Interviewer: The target is an HTH hxlR-type domain-containing protein from Eubacteriales: MADIKIKKDHCPLILTHSLIGGKWKLKILWHILQGDNRFSELKKEIPGISEKVLYSNLKELEDARLLYREVIKEKKPSVIRYRLSEEGVEVRALIDAAHRFANRYAKKHIHTKK

The starting nanobody, numbered sequentially, is: QVQLVESGGGLVQAGGSLRLSCAASGATFLILATTWFRQAPGKEREFVAAVRLYNGKTTYLPSVKGRFTISRDNAKNTVYLQMSSLKPEDTAVYYCGGSRIAAPGRPSDIDYWGQGTQVTVSS

In silico complex, binder last:
């Protein structure tokens, strides 16, 4: 507990991890960037995620101001979607870099035996 | 700050062609899709075409499909709408829109609007 009490350091890497780290957040943001911006679409397109986990991760991304809920008043019944903030769109560059890194790593180090 | 500037509008005879340009400046990385909308007098803005900047996919209003082509030049941060086989019904102010939504289809999906360029097609 001494480290938590000693300083409130916002190291850019620690901050980045706190905002978008974990198993699901980058996948959620990636799908929203592709156009899957409703809860039902995200649940369908992200294999293995539960509704509870999806809801909590969306709430955390919203609290981080990377996305927000939007009511589409032009439809009946009203539709709720998630829209990226300007900061949320900036995460696209990190996702692109992560894809390139992971693909190169997997090609060199992850092999399936016949 | 994102700015969009349309150009290339004008008067053209039916059957003719025009190419509209939408030049983007400022924080252009914020744009996930660029769209064209049009507005005839007394009507609401109507979707015409969109290009998704992440993967290049295009969508078109059915009545313009085959006649209009949306394309982009990444080096110039510019999106084009090539219009051919123009009809009097295509007369409108054409607006360029930038969206933080990858698949925009409605005016409410647009985060950044240009000022518009007039296209007039005479019979």
């Amino acid at each position: 507990m001494a480290d938590i009490k000693i300083k409130k350091d916002h190291c850019p890497l620690i901050l980045t991890h706190s905002l978008i780290g974990g198993k699901w957040k980058l996948k959620i943001l990636w799908h929203i960037l592709q156009g899957d911006n409703r809860f039902s679409e995200l649940k369908k397109e992200i294999p293995g995620i539960s509704e509870k986990v999806l809801y909590s991760n969306l709430k955390e991304l919203e609290d981080a101001r990377l996305l927000y809920r939007e009511v589409i008043k032009e439809k009946k019944p009203s539709v709720i979607r998630y829209r990226l903030s300007e900061e949320g769109v900036e995460v696209r560059a990190l996702i692109d870099a992560a894809h390139r890194f992971a693909n190169r790593y997997a090609k060199k180090h992850i092999h399936t035996k016949k | 700050q994102v700015q969009l500037v349309e150009s290339g509008g004008g008067l053209v005879q039916a059957g003719g062609s025009l190419r509209l340009s939408c030049a983007a400046s400022g924080a252009t990385f914020l744009i996930l899709a660029t769209t064209w909308f049009r507005q005839a007098p007394g009507k609401e803005r109507e979707f015409v075409a969109a290009v998704r900047l992440y993967n290049g996919k295009t969508t078109y209003l059915p009545s313009v499909k085959g006649r209009f082509t949306i394309s982009r030049d990444n080096a110039k941060n510019t999106v084009y709408l090539q219009m051919s086989s123009l009809k009097p019904e295509d007369t409108a102010v054409y607006y360029c829109g930038g969206s933080r939504i990858a698949a925009p289809g409605r005016p409410s999906d647009i985060d950044y609007w240009g000022q518009g360029t007039q296209v007039t097609v005479s019979s």

Designer: Every structure here is computed, and every gain, loss or tie is an estimate rather than a measurement.

Interviewer: Consider Arg100Phe. Does it raise, lower or preserve predicted binding?

Designer: It lowers it. Arg100, in the binder's CDR3, hydrogen-bonds to the target's Tyr68 and Leu84 backbone and rests against Glu86 and Val89. A phenyl ring cannot donate those bonds, which may explain why this candidate has no reliable docked position.

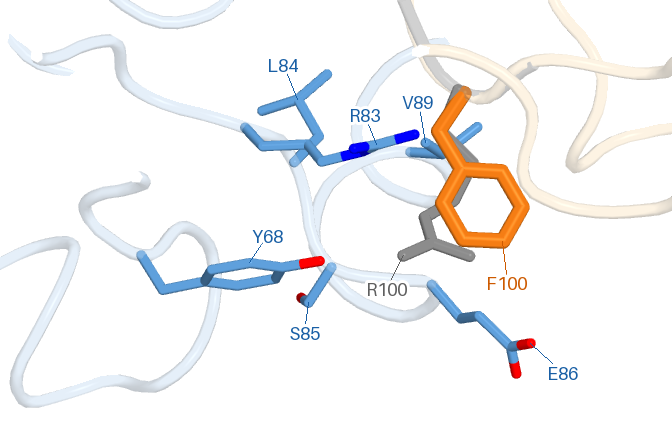
Arg100Phe overlaid on the earlier pose near target Tyr68, Leu84, Glu86 and Val89, with the old side chain gray, the new orange and target residues blue. Only one of the repeated predictions is pictured each time, with dashes for its possible hydrogen bonds; the description keeps to bonds found in a majority of the models.

Interviewer: Tell me if Asp111Ser compromises binding.

Designer: Yes, predicted binding is compromised. The binder's Asp111 forms a salt bridge with Arg83 on a target strand. Serine lacks the charge, a likely reason the placement becomes uncertain.

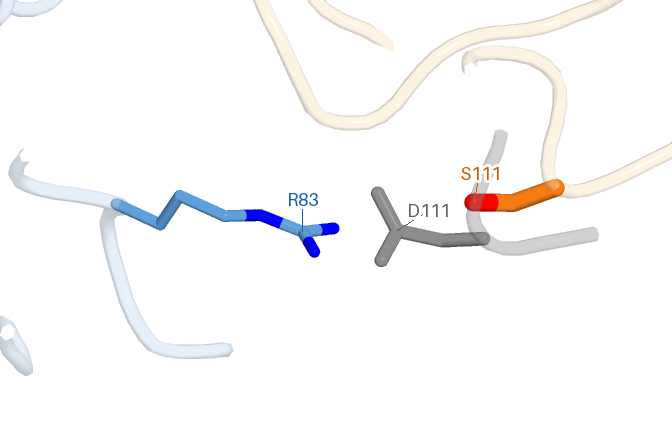
Asp111Ser beside target Arg83.

Interviewer: Is Leu32Arg + Arg100Tyr + Ile101Thr + Asp109Glu an improvement or a regression?

Designer: A predicted regression, with no dependable pose. It puts a charge where CDR1's Leu32 meets the target's hydrophobic Leu33 and Val89, replaces Arg100, shrinks the side chain lying against target Arg83, and lengthens the acid paired with target Arg81. Any of these could be responsible.

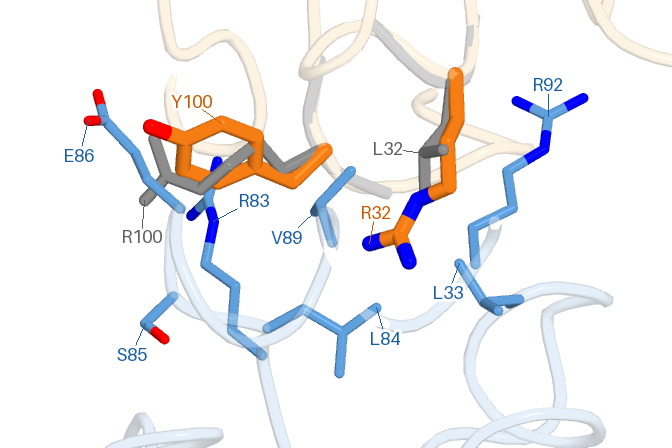
Arg100Tyr and Leu32Arg overlaid on the earlier pose near target Leu33, Leu84, Glu86 and Val89.

Interviewer: Does Arg52Lys + Ser99Leu + Ile101Val + Asp109Lys compromise recognition of the target?

Designer: Yes, modelled recognition suffers, and the binder finds no convincing position. Its Arg52 and Ser99 only graze the target, while Ile101 leans on target Arg83. Putting lysine in place of the acid facing target Arg81 is a plausible culprit, though that change is not isolated.

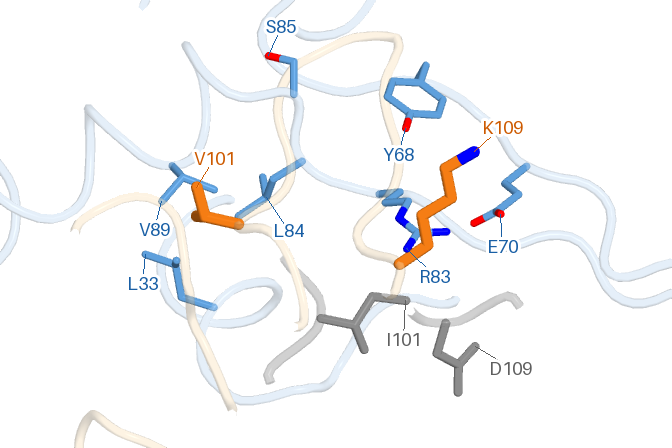
Ile101Val and Asp109Lys overlaid on the earlier pose near target Tyr68, Glu70 and Arg83.

Interviewer: Is Ser99Pro + Arg106Tyr + Asp109Tyr + Asp111Glu a favourable change?

Designer: No, it is predicted to be unfavourable, and the docking is unresolved. Both binder aspartates that pair with target Arg81 and Arg83 change. Proline also constrains the CDR3 backbone, and tyrosine replaces the arginine against target Ile72 and Lys75, so the causes cannot be separated.

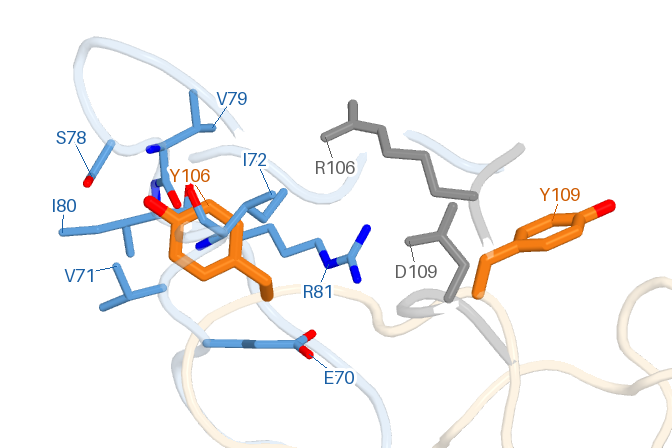
Arg106Tyr and Asp109Tyr overlaid on the earlier pose near target Glu70, Ile72 and Arg81.

Interviewer: Does Tyr112Ser weaken or strengthen the binder's grip?

Designer: It weakens the predicted grip, leaving no trustworthy pose. The binder's Tyr112 hydrogen-bonds to target Glu86. Serine keeps a hydroxyl but has much less reach and bulk, either of which might matter. The starting design remains the reference.

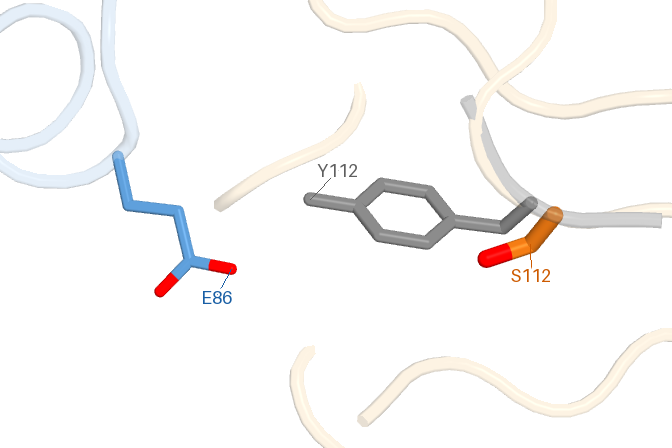
Tyr112Ser beside target Glu86.

Interviewer: What does Ser108Ala do to binding?

Designer: Predicted binding is preserved. The binder's residue 108 bonds to target Arg83 through its backbone, which alanine does equally well. Small shifts elsewhere, including a salt bridge from binder Arg106 to target Glu74, bring no net gain, so serine stays.

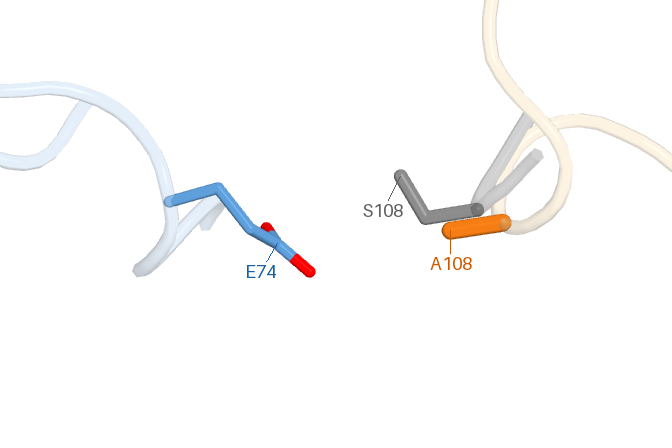
Ser108Ala near target Glu74.

Interviewer: Tell me if Ser108Trp compromises binding.

Designer: No, binding is intact in the model. The backbone bond to target Arg83 survives, and the indole settles against Glu74 in a target loop. The position apparently has room for bulk without rewarding it, and the reference is unchanged.

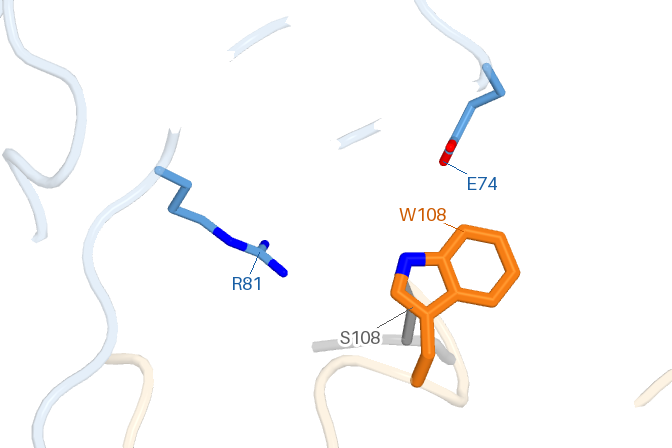
Ser108Trp near target Glu74 and Arg81.

Interviewer: Is Leu53Phe an improvement or a regression?

Designer: A predicted improvement, and the new reference. In CDR2, leucine only brushes Arg92 on a target helix, whereas phenylalanine lies against it, perhaps because a flat ring suits arginine's flat, charged end. Target Arg92 also gains a bond to the binder's Phe29 backbone, while losing its packing with binder Tyr54.

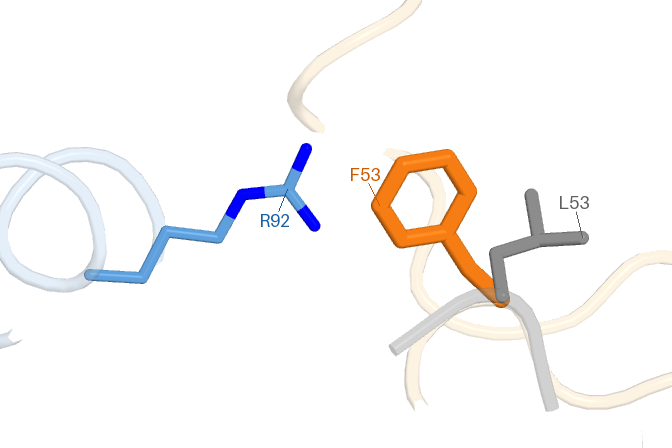
Leu53Phe beside target Arg92.

Interviewer: Does Ile31Tyr + Tyr54Ser + Arg100Thr + Ile101Trp compromise recognition?

Designer: Yes, predicted recognition falls sharply, with no credible pose. The binder gives up Tyr54, which touches target Trp30 and bonds to Asp96, and Arg100, which reaches target Tyr68 and Leu84. It also adds bulk near target Arg92 and Arg83. Shortening those long polar side chains probably contributes.

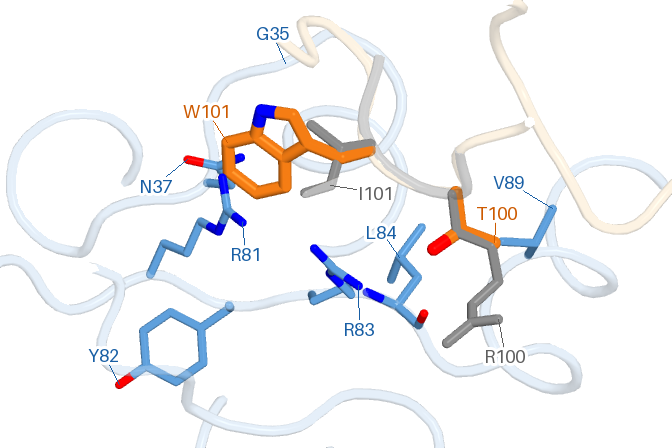
Arg100Thr and Ile101Trp overlaid on the earlier pose near target Asn37, Arg83, Leu84 and Val89.

Interviewer: Is Arg106Gln a favourable change?

Designer: Yes, the prediction is favourable, and it joins Phe53 in the reference. The binder's Arg106 only skims target Ile72, while glutamine nestles against Glu74. The binder's Pro107, Ile101 and Tyr54 gain packing on target Glu74, Arg81 and Arg92, respectively. A neutral side chain may sit more easily here, since in the starting design the arginine lies near the target's positive Arg38 and Lys75.

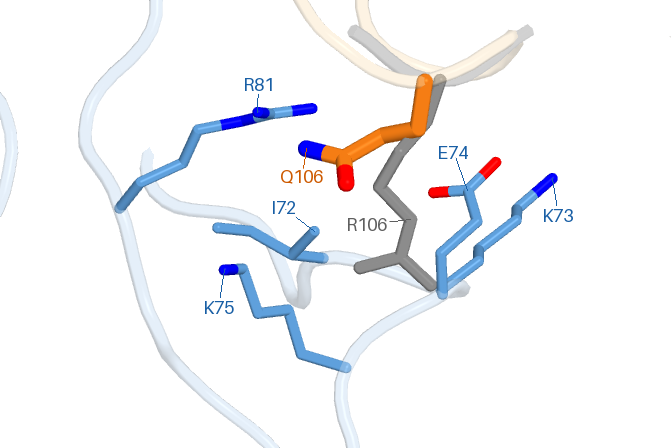
Arg106Gln near target Ile72, Glu74, Lys75 and Arg81.

Interviewer: Does Pro107Lys weaken or strengthen the grip?

Designer: It greatly weakens the predicted grip. The binder's proline rests on target Glu74, but lysine finds no lasting contact despite its opposite charge. Binder Gln106 also leaves Glu74, and Tyr54 loses target Arg92 and Asp96. Such distant losses suggest that proline holds CDR3 in a shape that seats the whole binder.

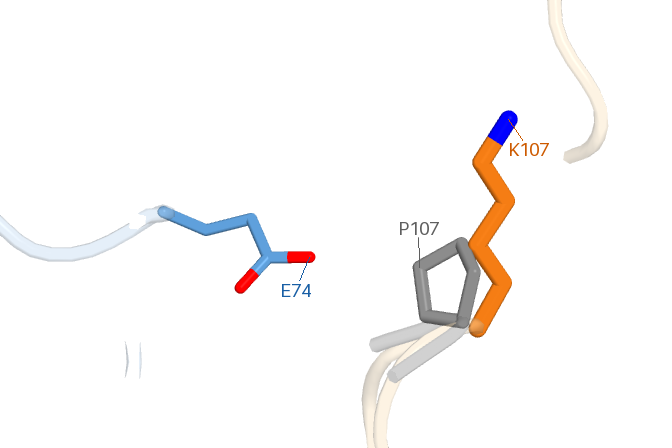
Pro107Lys near target Glu74.

Interviewer: Consider Asp109Tyr alone. Does it raise, lower or preserve binding?

Designer: It lowers predicted binding steeply, and no clear pose emerges. The binder's Asp109 makes a salt bridge to target Arg81 and a backbone bond to Arg83. Tyrosine removes the charge and adds bulk. Since the candidate containing glutamate also does worse, length may matter too, though other mutations cloud that comparison.

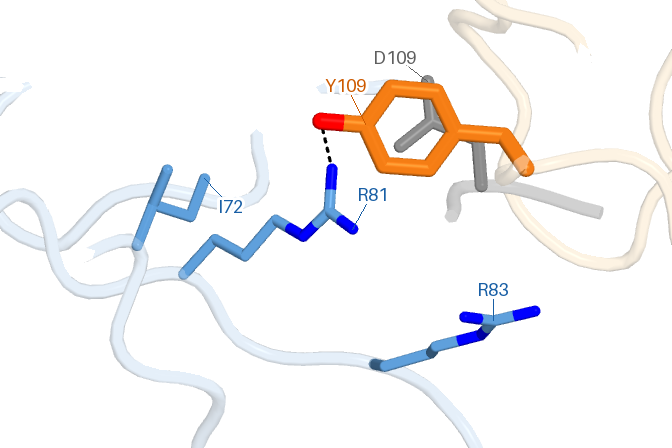
Asp109Tyr near target Ile72, Arg81 and Arg83.

Interviewer: Tell me if Tyr54Arg compromises binding.

Designer: Yes, severely in the prediction, with the placement left in doubt. The binder's tyrosine lays its ring against target Arg92 and hydrogen-bonds to Asp96. Arginine could in principle pair with Asp96, but it loses the ring and brings positive charge beside Arg92, probably a poor trade.

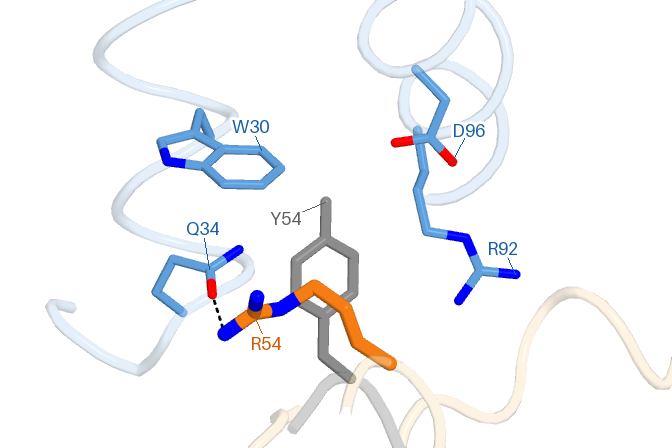
Tyr54Arg near target Trp30, Gln34, Arg92 and Asp96.

Interviewer: Is Arg52Pro + Tyr54Trp + Ser99Arg + Asp109Ile an improvement or a regression?

Designer: A large predicted regression, without a settled pose. Proline cannot reproduce binder Arg52's bond to the target's Gln34 backbone, tryptophan lacks the hydroxyl that reaches target Asp96, and isoleucine cannot pair with target Arg81. The new Arg99 also adds positive charge near target Arg83. No single mutation can be blamed.

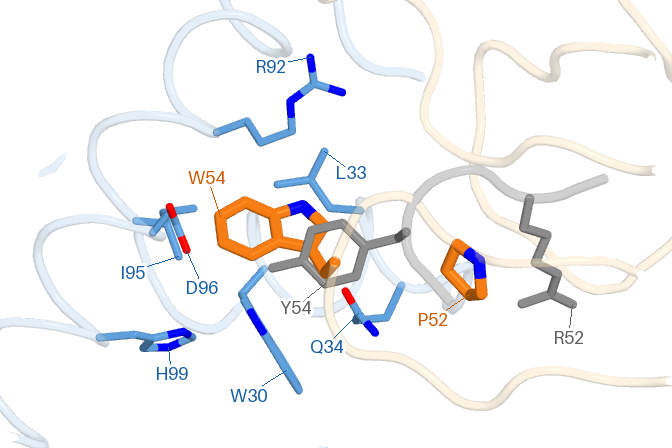
Tyr54Trp and Arg52Pro near target Trp30, Gln34, Arg92 and Asp96.

Interviewer: Does Arg52Asn + Phe53Asn + Ile101Val + Ala102Gly compromise recognition?

Designer: No, predicted recognition improves, and all four mutations enter the reference. The binder's Asn52 bonds to the target's Leu33 backbone, replacing arginine's bond to Gln34, whose backbone binder Asn55 now takes up. Phe53 no longer has a stable contact by this stage, so losing it probably costs little, and Asn53 just grazes target Arg92.

In CDR3, Val101 keeps the packing on target Arg81 and Arg83 and adds Asn37. Gly102 bonds to that Asn37 through its backbone, and binder Arg100 gains a backbone-to-backbone bond with target Leu84. CDR1 loses some contact with target Val89 and Arg92. Smaller side chains may let the loops sit closer, but the credit belongs to the group.

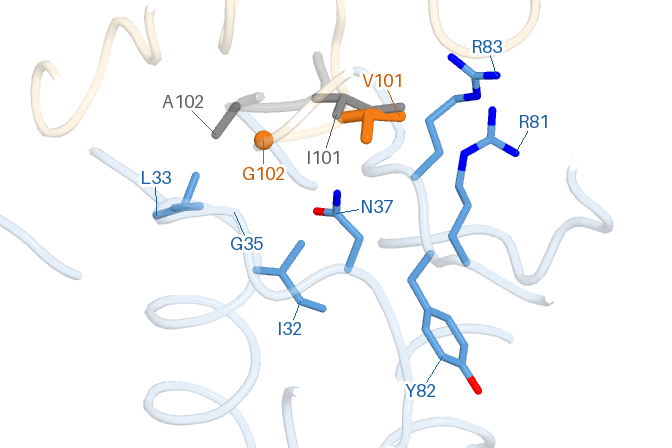
Ile101Val and Ala102Gly near target Gly35, Asn37, Arg81 and Arg83.

Interviewer: Is Tyr112Arg a favourable change?

Designer: It is neutral in the prediction, so tyrosine stays. The binder's Tyr112 now only brushes target Glu86, and arginine makes no persistent contact. The position seems to matter less than in the starting design, where serine does worse.

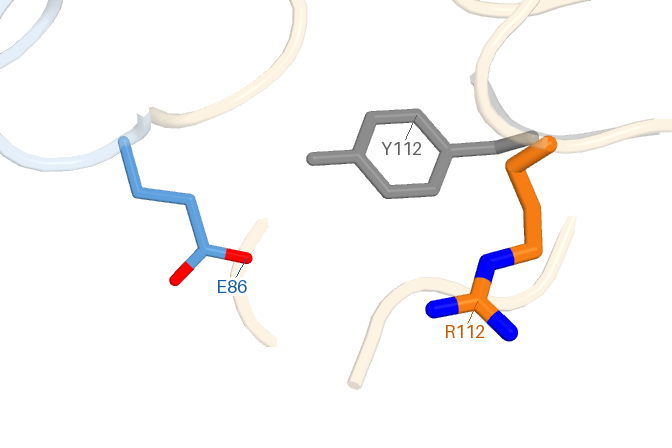
Tyr112Arg near target Glu86.

Interviewer: Which design is best overall?

Designer: The one carrying Arg52Asn + Leu53Asn + Ile101Val + Ala102Gly + Arg106Gln. It is predicted to bind far better than the start, with a confidently modelled interface.

Its sequence is: QVQLVESGGGLVQAGGSLRLSCAASGATFLILATTWFRQAPGKEREFVAAVNNYNGKTTYLPSVKGRFTISRDNAKNTVYLQMSSLKPEDTAVYYCGGSRVGAPGQPSDIDYWGQGTQVTVSS

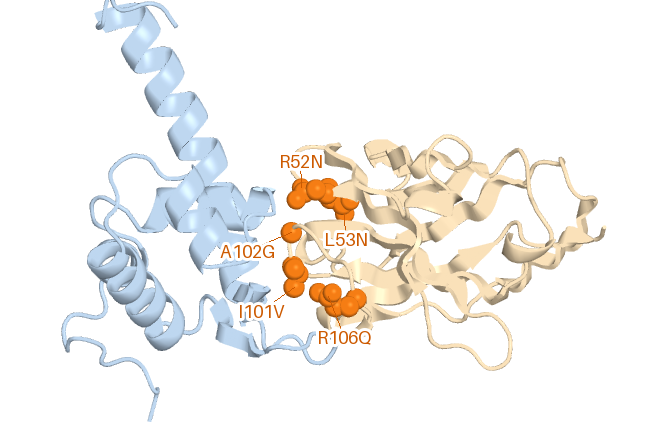
The whole final complex, with the target pale blue, the binder pale orange and side chains that differ from the start as orange spheres.

Interviewer: What does this target want from a binder?

Designer: The predictions favour aspartates at binder positions 109 and 111, facing the target's Arg81 and Arg83. They favour arginine at 100, bonding to the target's Leu84 backbone, and tyrosine at 54, combining ring packing with a hydrogen bond to target Asp96. Beside target Glu74, they prefer neutral glutamine at 106 and rigid proline at 107.

Asparagines at 52 and 53 with valine at 101 and glycine at 102 are favoured as a set, reaching the target from Leu33 to Asn37. CDR1's hydrophobic Phe29, Leu30 and Leu32 supply further packing, and position 108 tolerates both small and large side chains. The predictions argue against removing either aspartate's charge, placing a ring at 100, or introducing a positive side chain at 54 or 107, even with a target acid nearby.